Mutations in a nanobody directed at a Sorangium cellulosum plasmid stabilization protein

The surface covered by the nanobody combines a strand near the target's N terminus with an adjoining helical face that carries aromatic, small aliphatic and acidic side chains. The target is a plasmid stabilization protein from Sorangium cellulosum, or possibly one domain of it. All structures, and every gain, loss or tie described here, are computed rather than measured.

Target sequence: MKWTVDWTPTAIDSFQRIPWRDAERVAAAVYRLADTGEGALYVMPSDPTVMARLRIGSYRVRLTRDVRERVLRIWWVYRV

Starting nanobody: QVQLVESGGGLVQAGGSLKVSCAASGRFSSLYAMAWFRQAPGKEREFVSGITLVGRTEYADSVKGRFTISRDNTKNTVSLQMDSLKPEDTAVYYCAASRYPPSLFSPPEGYDYWGQGTQVTVSS

In silico complex, binder last:
């Protein structure tokens, strides 16, 4: 089931702060999640906003899922 | 739904500079890639330059070093600064956008949205 990806301004800023090849690889994983549902996705059990984390190697993407509108909203990327 | 509107075209002397801009309305934050194409009379539409929301840029060989693409997500614009203009740069310049990361920037089929174009004319 296909979802729309929505990039928040904070997500764009955080993606622009990492090497562009890494950012493109991480973004590709976001679109794969939106298109196929595949990905290493972890949902924080205690978060009332149902914030999720998608893991791509040493990177994590924080996102929310709007089921009603079928939107994956991307908040930021970080490296661990 | 996204609408793209180009502006900034005009007449300029060879060796001069011009900046064209593209304003996106609607869900600009959903656009991954934006690009400029151009079409001269009697020729095929050709890729000029592209930029992704993560900052990757590409340029056609014929414009490298002379043109600079930039993107301002806070103003929902993409711009093309054109320096050292030549008569062969004369064309209608089109803004294009895609919701998905392109594997290649140059095929026009990779873009979902197109503007109406703005005329750039470079006189000798």
């Amino acid at each position: 089931m296909k979802w729309t990806v929505d990039w928040t301004p904070t997500a764009i800023d955080s993606f622009q702060r990492i090497p562009w090849r890494d950012a493109e690889r991480v973004a590709a994983a976001v679109y794969r999640l939106a298109d196929t549902g595949e990905g290493a996705l972890y949902v924080m059990p205690s978060d009332p906003t149902v914030m999720a984390r998608l893991r791509i190697g040493s990177y994590r993407v924080r996102l929310t899922r709007d089921v009603r509108e079928r939107v994956l909203r991307i908040w930021w990327v970080y490296r661990v | 739904q996204v609408q793209l509107v180009e502006s900034g075209g005009g007449l300029v002397q060879a060796g001069g500079s011009l900046k064209v801009s593209c304003a996106a309305s609607g869900r600009f934050s959903s656009l991954y890639a934006m690009a400029w194409f151009r079409q001269a009379p009697g020729k095929e539409r050709e890729f000029v330059s592209g930029i992704t929301l993560v900052g990757r840029t590409e340029y056609a060989d014929s414009v490298k070093g002379r043109f600079t693409i930039s993107r301002d997500n806070t103003k929902n614009t993409v711009s093309l600064q054109m320096d050292s203009l030549k008569p062969e740069d004369t064309a209608v310049y089109y803004c294009a956008a895609s919701r998905y990361p392109p594997s290649l920037f140059s095929p026009p089929e990779g873009y979902d949205y197109w503007g109406q174009g703005t005329q750039v004319t470079v006189s000798s």

Numbering is sequential along each chain and follows no antibody scheme. Every mutation is in the binder, and each variant is built from and compared with the working design, the best so far.

(1) S29D replaces a CDR1 serine that hydrogen-bonds to target Asp6 and pairs backbone to backbone with target Trp7. Compared with the starting design, it produces equivalent predicted binding and is not kept. Asp29 has no lasting target contact, which suggests that the serine's bonds add little net stability.

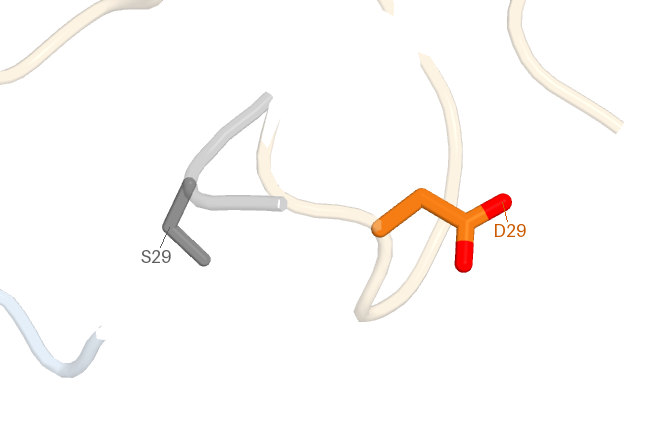
S29D is shown with the old binder laid onto the new pose, the old side chain gray and the new orange; target residues, blue in close-ups, are too distant to appear. Throughout, dashed lines are the polar contacts of just the one model drawn; a bond that most other predictions lack is treated as absent in the text.

(2) V54F, R99Q, P101F and F105L are made together. Val54 lies against target Phe15 and Ala23, Pro101 and the backbone of Arg99 meet target Tyr31, and Phe105 has no regular partner. The modelled complex appears far more stable, and this variant becomes the working design. Phe54 reaches target Trp7, Ile12, Phe15 and Ala27, while Phe101 covers target Glu24, Ala28 and Tyr31. Gln99 only grazes the target, and Leu105 stays clear. Binder Ser30 gains a hydrogen bond, while Tyr32 and Tyr100 give up some packing. The new rings probably bury more nonpolar surface, although no mutation can be credited separately.

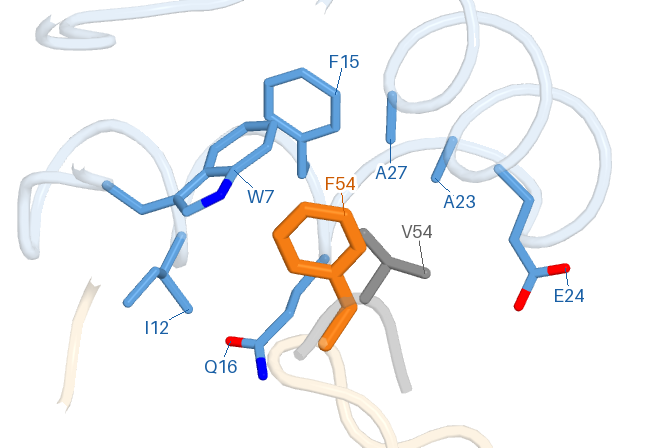
V54F is shown with target Trp7, Ile12, Phe15, Ala23 and Ala27.

(3) T52S removes a methyl group from a CDR2 threonine that just brushes target Glu24. In silico, affinity declines, and Thr52 stays. Ser52 makes no persistent contact. So small an interface change explains little; the branched threonine may help shape the loop.

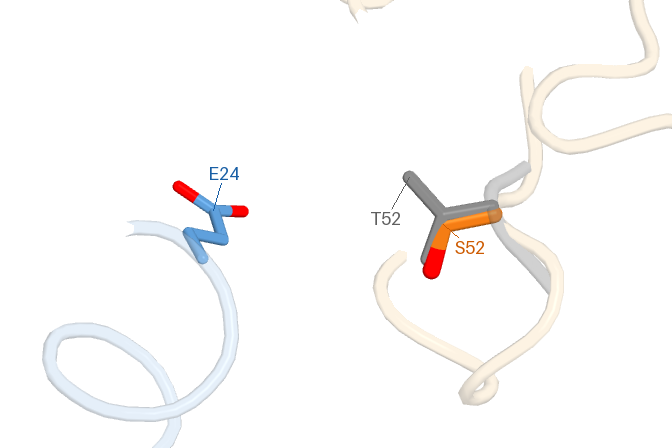
T52S is shown beside target Glu24.

(4) L53I and P102L alter a CDR2 leucine resting on target Trp7 and Ile12 and a CDR3 proline with no stable contact. The pair seems to strongly favor complex formation in the model, and both are carried forward. Ile53 keeps the same partners, Leu102 acquires none, and binder Phe101 now also reaches target Ala27. The contacts hardly account for so large a gain, which might reflect better seating of the loops.

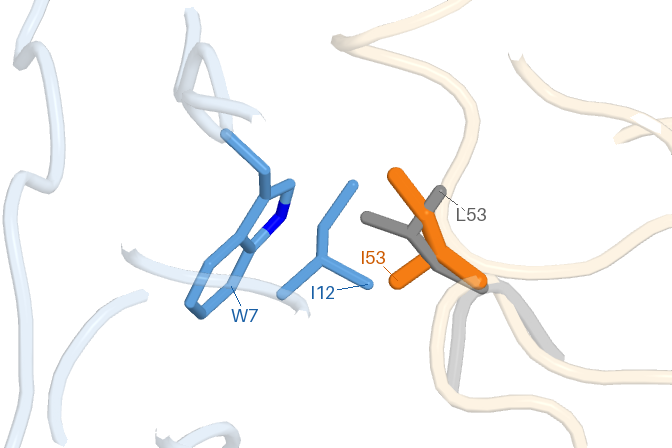
L53I is shown against target Trp7 and Ile12.

(5) Y32I, I53Q, F54W and R56V span CDR1 and CDR2. Tyr32 leans on target Tyr31, Ile53 and Phe54 share the nonpolar patch around target Trp7 and Ile12, and Arg56 lies on target Trp20 and forms a salt bridge with Glu24. The variant is predicted to lose much of its affinity and is dropped. It cannot be placed reliably on the target, so its contacts are unknown. Disturbing packing and charge pairing together is a plausible cause.

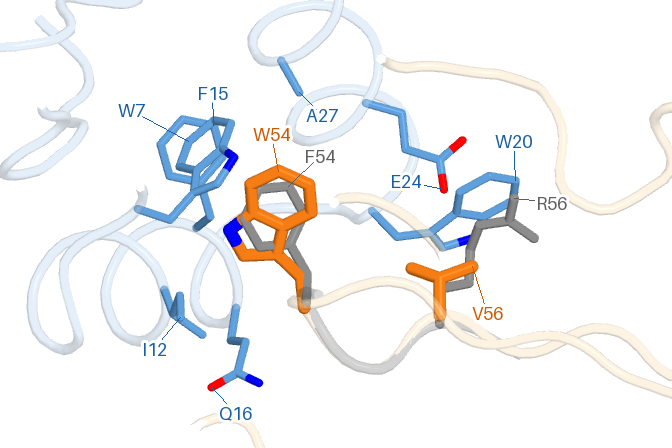
F54W and R56V are laid onto the earlier design's pose, near target Trp7, Phe15, Trp20 and Glu24.

(6) F54S removes the ring that contacts target Trp7, Ile12, Phe15 and Ala27, at a residue whose backbone bonds to target Gln16. It produces far looser predicted binding than the working design, and Phe54 is retained. Ser54 touches only target Phe15, and bonding to the target strand shifts from binder Ser29 to Ser30. A small polar side chain presumably leaves the hydrophobic patch poorly covered.

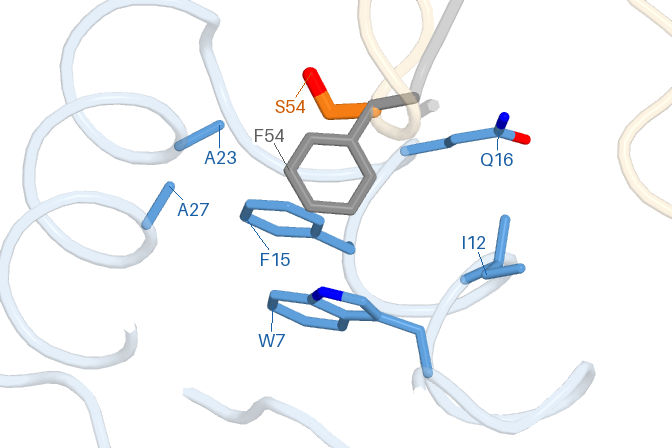
F54S is shown with target Trp7, Ile12, Phe15, Gln16 and Ala27.

(7) S29T adds a methyl group to the serine bonded to target Asp6 and Trp7. Carrying it, the computed complex appears more stable, and Thr29 joins the working design. It hydrogen-bonds to target Thr4 and the Val5 backbone and nestles against Thr4, Asp6 and Val71. Binder Ser30 now pairs backbones with target Val5 and bonds to Asp6, while binder Arg27 gains a salt bridge to target Glu69. Offering both a hydroxyl and a nonpolar branch, threonine may settle CDR1 in a better alignment along the strand.

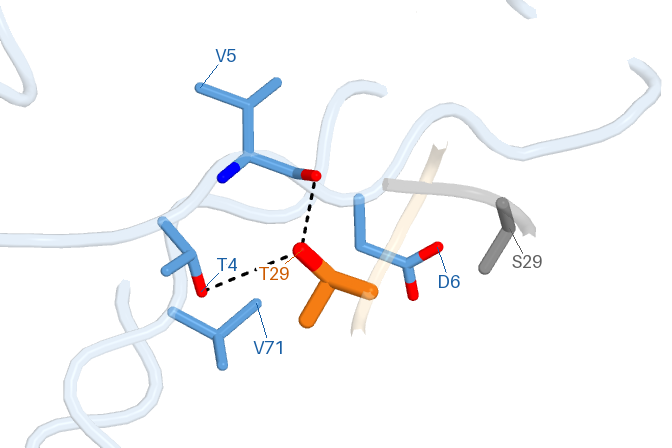
S29T is shown with target Thr4, Val5, Asp6 and Val71, the old binder laid onto the new pose.

(8) Y32F takes the hydroxyl from the ring resting on target Tyr31. In silico, affinity is on par with the working design, which keeps Tyr32. Phe32 makes the same contact, so the hydroxyl appears dispensable.

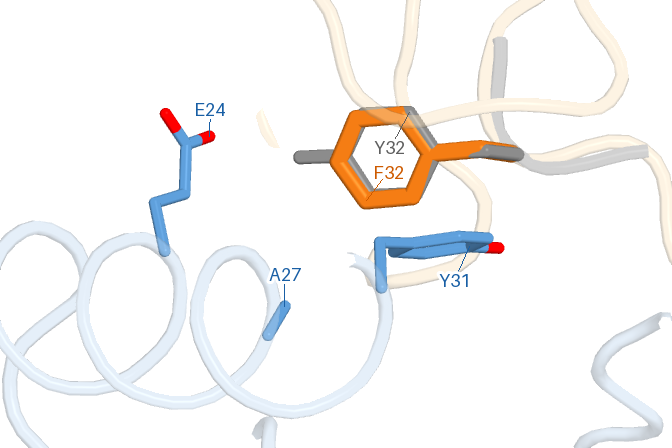
Y32F is shown with target Glu24, Ala27 and Tyr31.

(9) I53Y, F54Y, G55V and R56Q rewrite the CDR2 stretch that covers the target's nonpolar patch, skims its Gln16 through Gly55 and pairs with its Glu24. In the model, the set seems to strongly disfavor complex formation, and it is discarded. No dependable binding geometry emerges. Crowding, loss of glycine's backbone freedom and loss of the positive charge could each contribute.

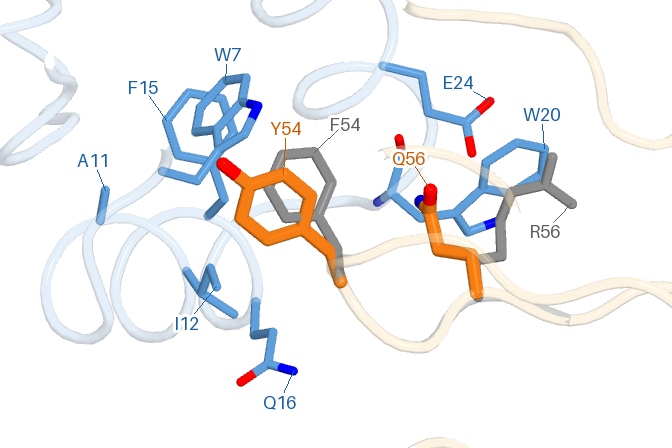
F54Y and R56Q are laid onto the earlier design's pose, near target Ile12, Phe15, Trp20 and Glu24.

(10) R56E and F101L reverse the charge beside target Trp20 and Glu24 and replace the ring spanning target Glu24, Ala27, Ala28 and Tyr31. The variant is expected to lose affinity sharply and is not adopted. Glu56 has no salt bridge and scarcely reaches Trp20, while Leu101 retains only Ala28 and Tyr31. Repulsion from Glu24 and reduced helix coverage are both likely, but their shares cannot be separated.

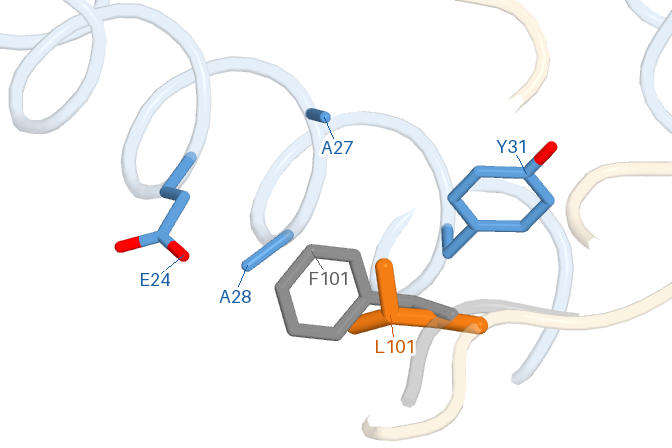
F101L is shown with target Glu24, Ala27, Ala28 and Tyr31.

(11) S30R enlarges a serine that hydrogen-bonds along target Val5, Asp6 and Trp7. It produces looser predicted binding, so Ser30 remains. Arg30 keeps the bond to the Trp7 backbone but extends toward target Pro9 and Ile12. Binder Thr29 loses its hold on target Thr4 and Val5, and binder Phe28 moves against the strand. The long side chain apparently pulls CDR1 out of alignment.

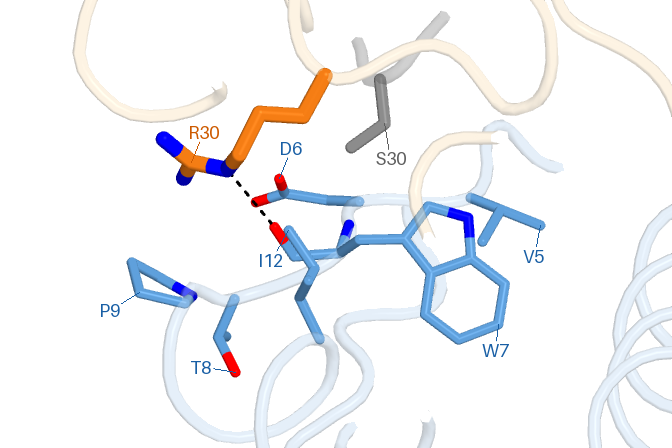
S30R is shown with target Val5, Asp6, Trp7, Pro9 and Ile12.

(12) Y32S, I53F, F54N and R56K change the residues facing target Tyr31, the nonpolar patch, Trp20 and Glu24. With them, the modelled complex appears far less stable, and the working design stands. The binder's placement is too uncertain to assign contacts. Lysine preserves the charge, but exchanging the rings at 32 and 54 for small polar groups may cost too much packing.

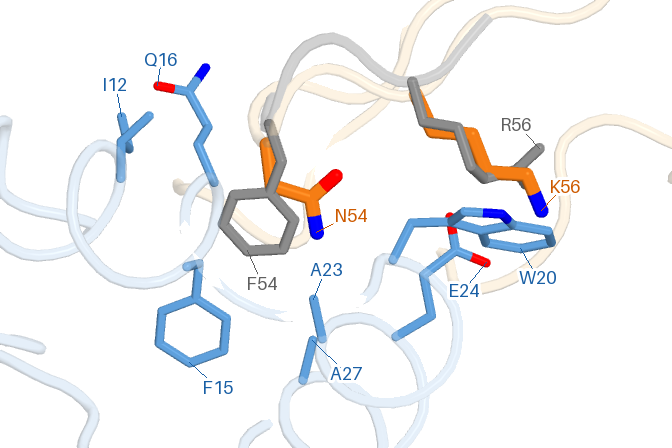
F54N and R56K are laid onto the earlier design's pose, near target Ile12, Phe15, Trp20 and Glu24.

(13) Y32F and Q99R alter the ring on target Tyr31 and a glutamine in glancing contact with target Thr4 and Tyr31. Computed affinity roughly matches that of the working design, and neither is kept. Phe32 packs as tyrosine does, and Arg99 is as peripheral as glutamine, suggesting that R99Q contributes little in variant 2.

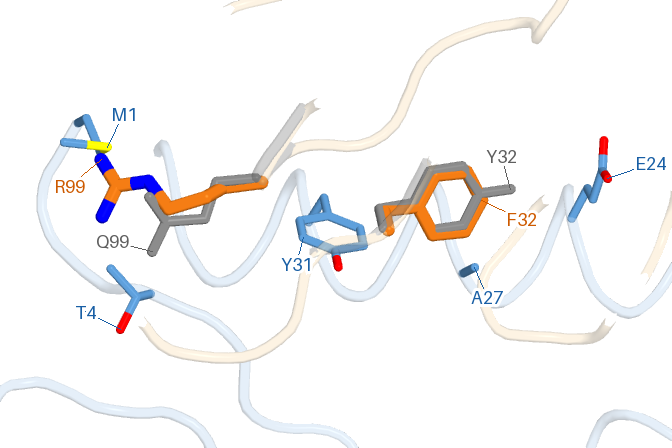
Y32F and Q99R are shown with target Thr4, Ala27 and Tyr31.

(14) F54I and G55D replace the ring on the nonpolar patch and the glycine that skims target Gln16. Together they are predicted to strongly disfavor complex formation and are set aside. Ile54 meets target Trp7, Phe15, Ala23 and Glu24 but misses Ile12 and Ala27, while Asp55 presses on Gln16. Binder Arg27 loses its salt bridge, and Thr29 leaves target Thr4. A poorer CDR2 fit may therefore spread to CDR1.

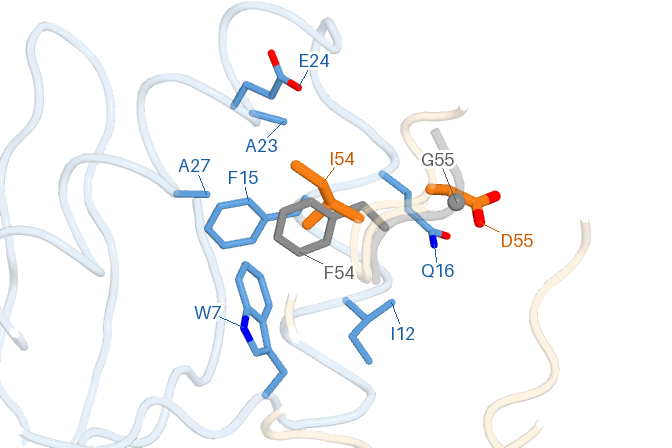
F54I and G55D are shown with target Trp7, Phe15, Gln16, Ala23 and Glu24.

(15) Y32N puts a small amide in place of the ring against target Tyr31. The variant is predicted to lose a great deal of affinity, and Tyr32 is retained. Asn32 still touches Tyr31, but binder Phe101 loses target Ala27. Since phenylalanine is tolerated at 32, the ring seems to be what matters, perhaps partly as a support for Phe101.

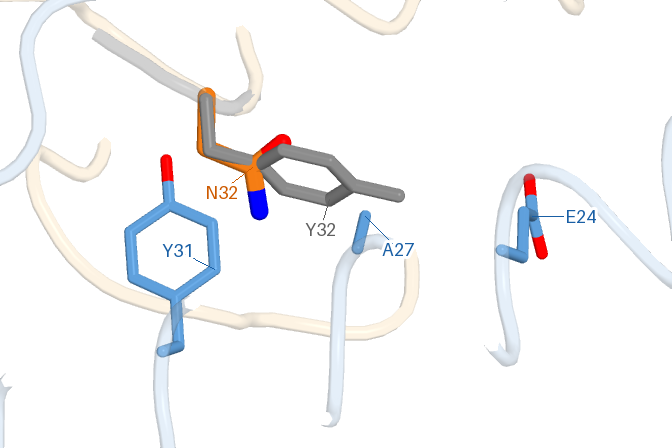
Y32N is shown with target Glu24, Ala27 and Tyr31.

(16) F54I and R56G remove the ring from the nonpolar patch and the arginine from target Trp20 and Glu24. In silico, affinity declines, leaving the working design unchanged. Ile54 reaches target Trp7, Phe15 and Ala23, and Gly56 has no lasting partner. Lost packing and charge pairing probably explain the decline. It is milder than in variant 14, hinting that Asp55 carries a cost of its own.

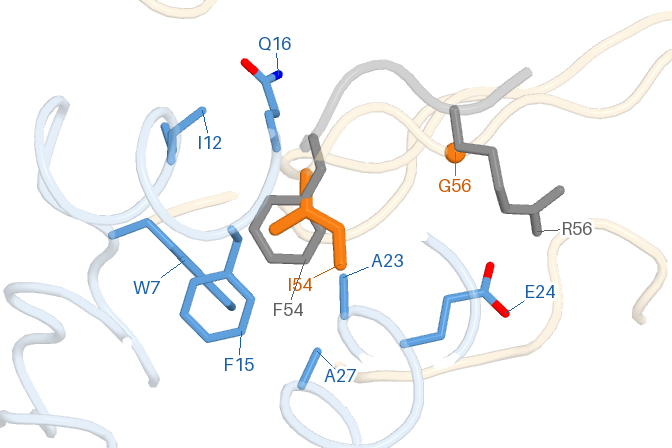
F54I and R56G are shown with target Trp7, Phe15, Ala23 and Glu24.

(17) I53L and F54W change the neighbors that share target Trp7 and Ile12. They produce far looser predicted binding and are not carried forward. Leu53 keeps both partners, and Trp54 covers the same patch as phenylalanine, resting against target Gln16 without the backbone bond. Binder Thr29 loses its bond to target Thr4. These contacts do not explain so large a drop; the indole may fit awkwardly, or leucine may undo a gain from variant 4.

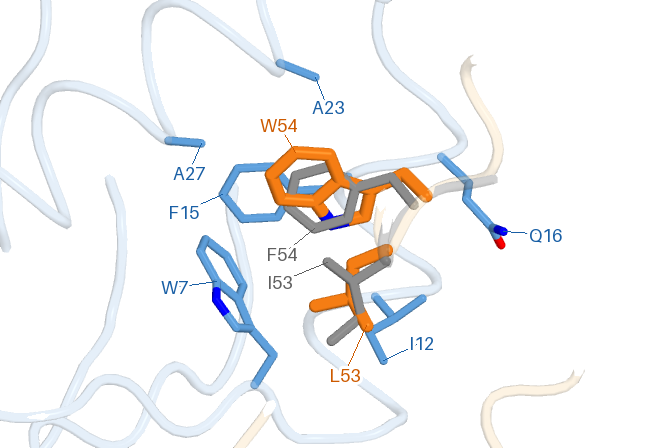
I53L and F54W are shown with target Trp7, Ile12, Phe15 and Gln16.

(18) T29L, S30I, R56I and F101Y affect the hydroxyl-bearing residues on the target strand, the arginine at target Glu24 and the ring over target Ala27 and Ala28. Carrying them, the modelled complex appears far less stable, and the variant is dropped. No trustworthy arrangement of the chains is found. The aliphatic replacements cannot supply the former side-chain hydrogen bonds or salt bridge, a likely handicap, while the effect of Tyr101 is unresolved.

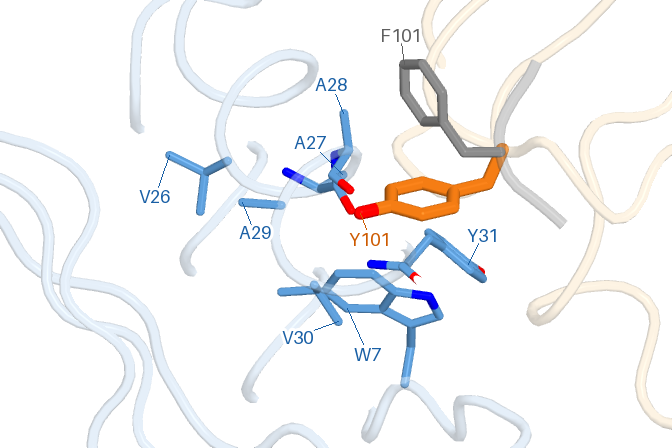
F101Y is laid onto the earlier design's pose, near target Ala27, Ala28 and Tyr31.

(19) T29S, F54V, F101P and L102P restore starting residues at the positions facing the target's strand, nonpolar patch and Tyr31 helix, and at noncontacting position 102. The reversions seem to strongly disfavor complex formation in the model and are not kept. Ser29 holds only target Thr4, Val54 misses target Ile12 and Ala27, and Pro101 touches only target Tyr31. New contacts from binder Ile53 to Gln16 and from binder Tyr100 to Tyr31 apparently cannot offset the lost packing.

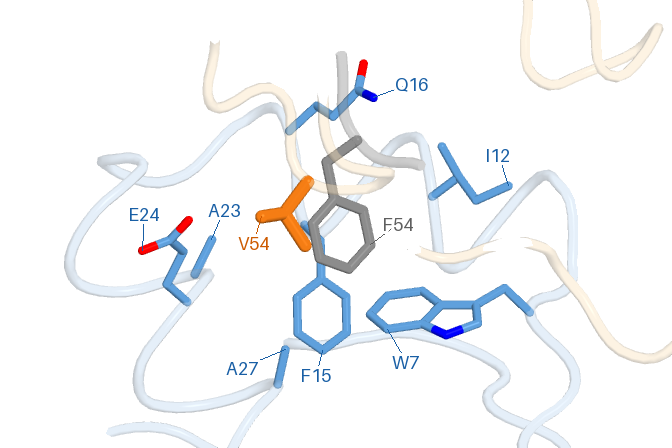
F54V is shown with target Trp7, Ile12, Phe15, Ala23 and Ala27.

The best design overall is variant 7, which carries S29T, L53I, V54F, R99Q, P101F, P102L and F105L. It is predicted to bind far better than the starting nanobody, and its interface is modelled with confidence.

Final sequence: QVQLVESGGGLVQAGGSLKVSCAASGRFTSLYAMAWFRQAPGKEREFVSGITIFGRTEYADSVKGRFTISRDNTKNTVSLQMDSLKPEDTAVYYCAASQYFLSLLSPPEGYDYWGQGTQVTVSS

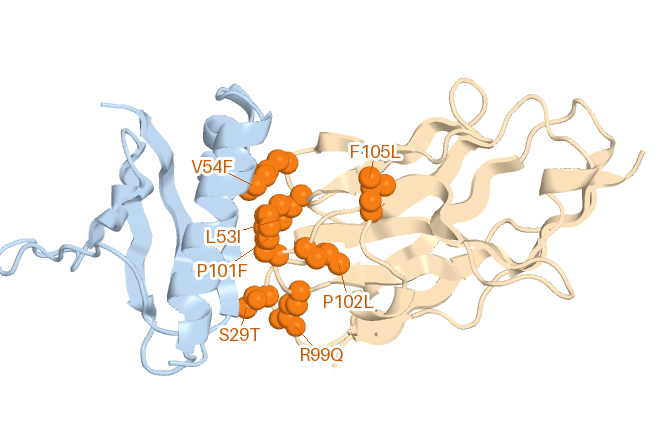
The whole final complex is shown with the target pale blue, the binder pale orange and side chains that differ from the start as orange spheres.

The predictions favor a binder with well-fitted nonpolar side chains on the helical face. Phenylalanine is preferred at 54, over target Trp7, Ile12, Phe15 and Ala27, and an aromatic ring, tyrosine or phenylalanine, at 32, against target Tyr31. Ile53 beside Phe54, Phe101 across target Ala27, Ala28 and Tyr31, and Arg56 at target Trp20 and Glu24 complete this surface, although these positions, like Leu102, are tested only in combination.

Along the target strand, the predictions favor small hydroxyl-bearing residues, Thr29 and Ser30, with binder Arg27 reaching target Glu69. They also prefer threonine to serine at 52, whereas 99 accepts glutamine or arginine. They disfavor a small polar residue at 32 or 54 and arginine at 30. On the weaker evidence of combined mutations, they also argue against aliphatic or larger aromatic side chains at 54, acidic residues at 55 or 56, smaller residues at 101, and rewriting much of CDR2 at once.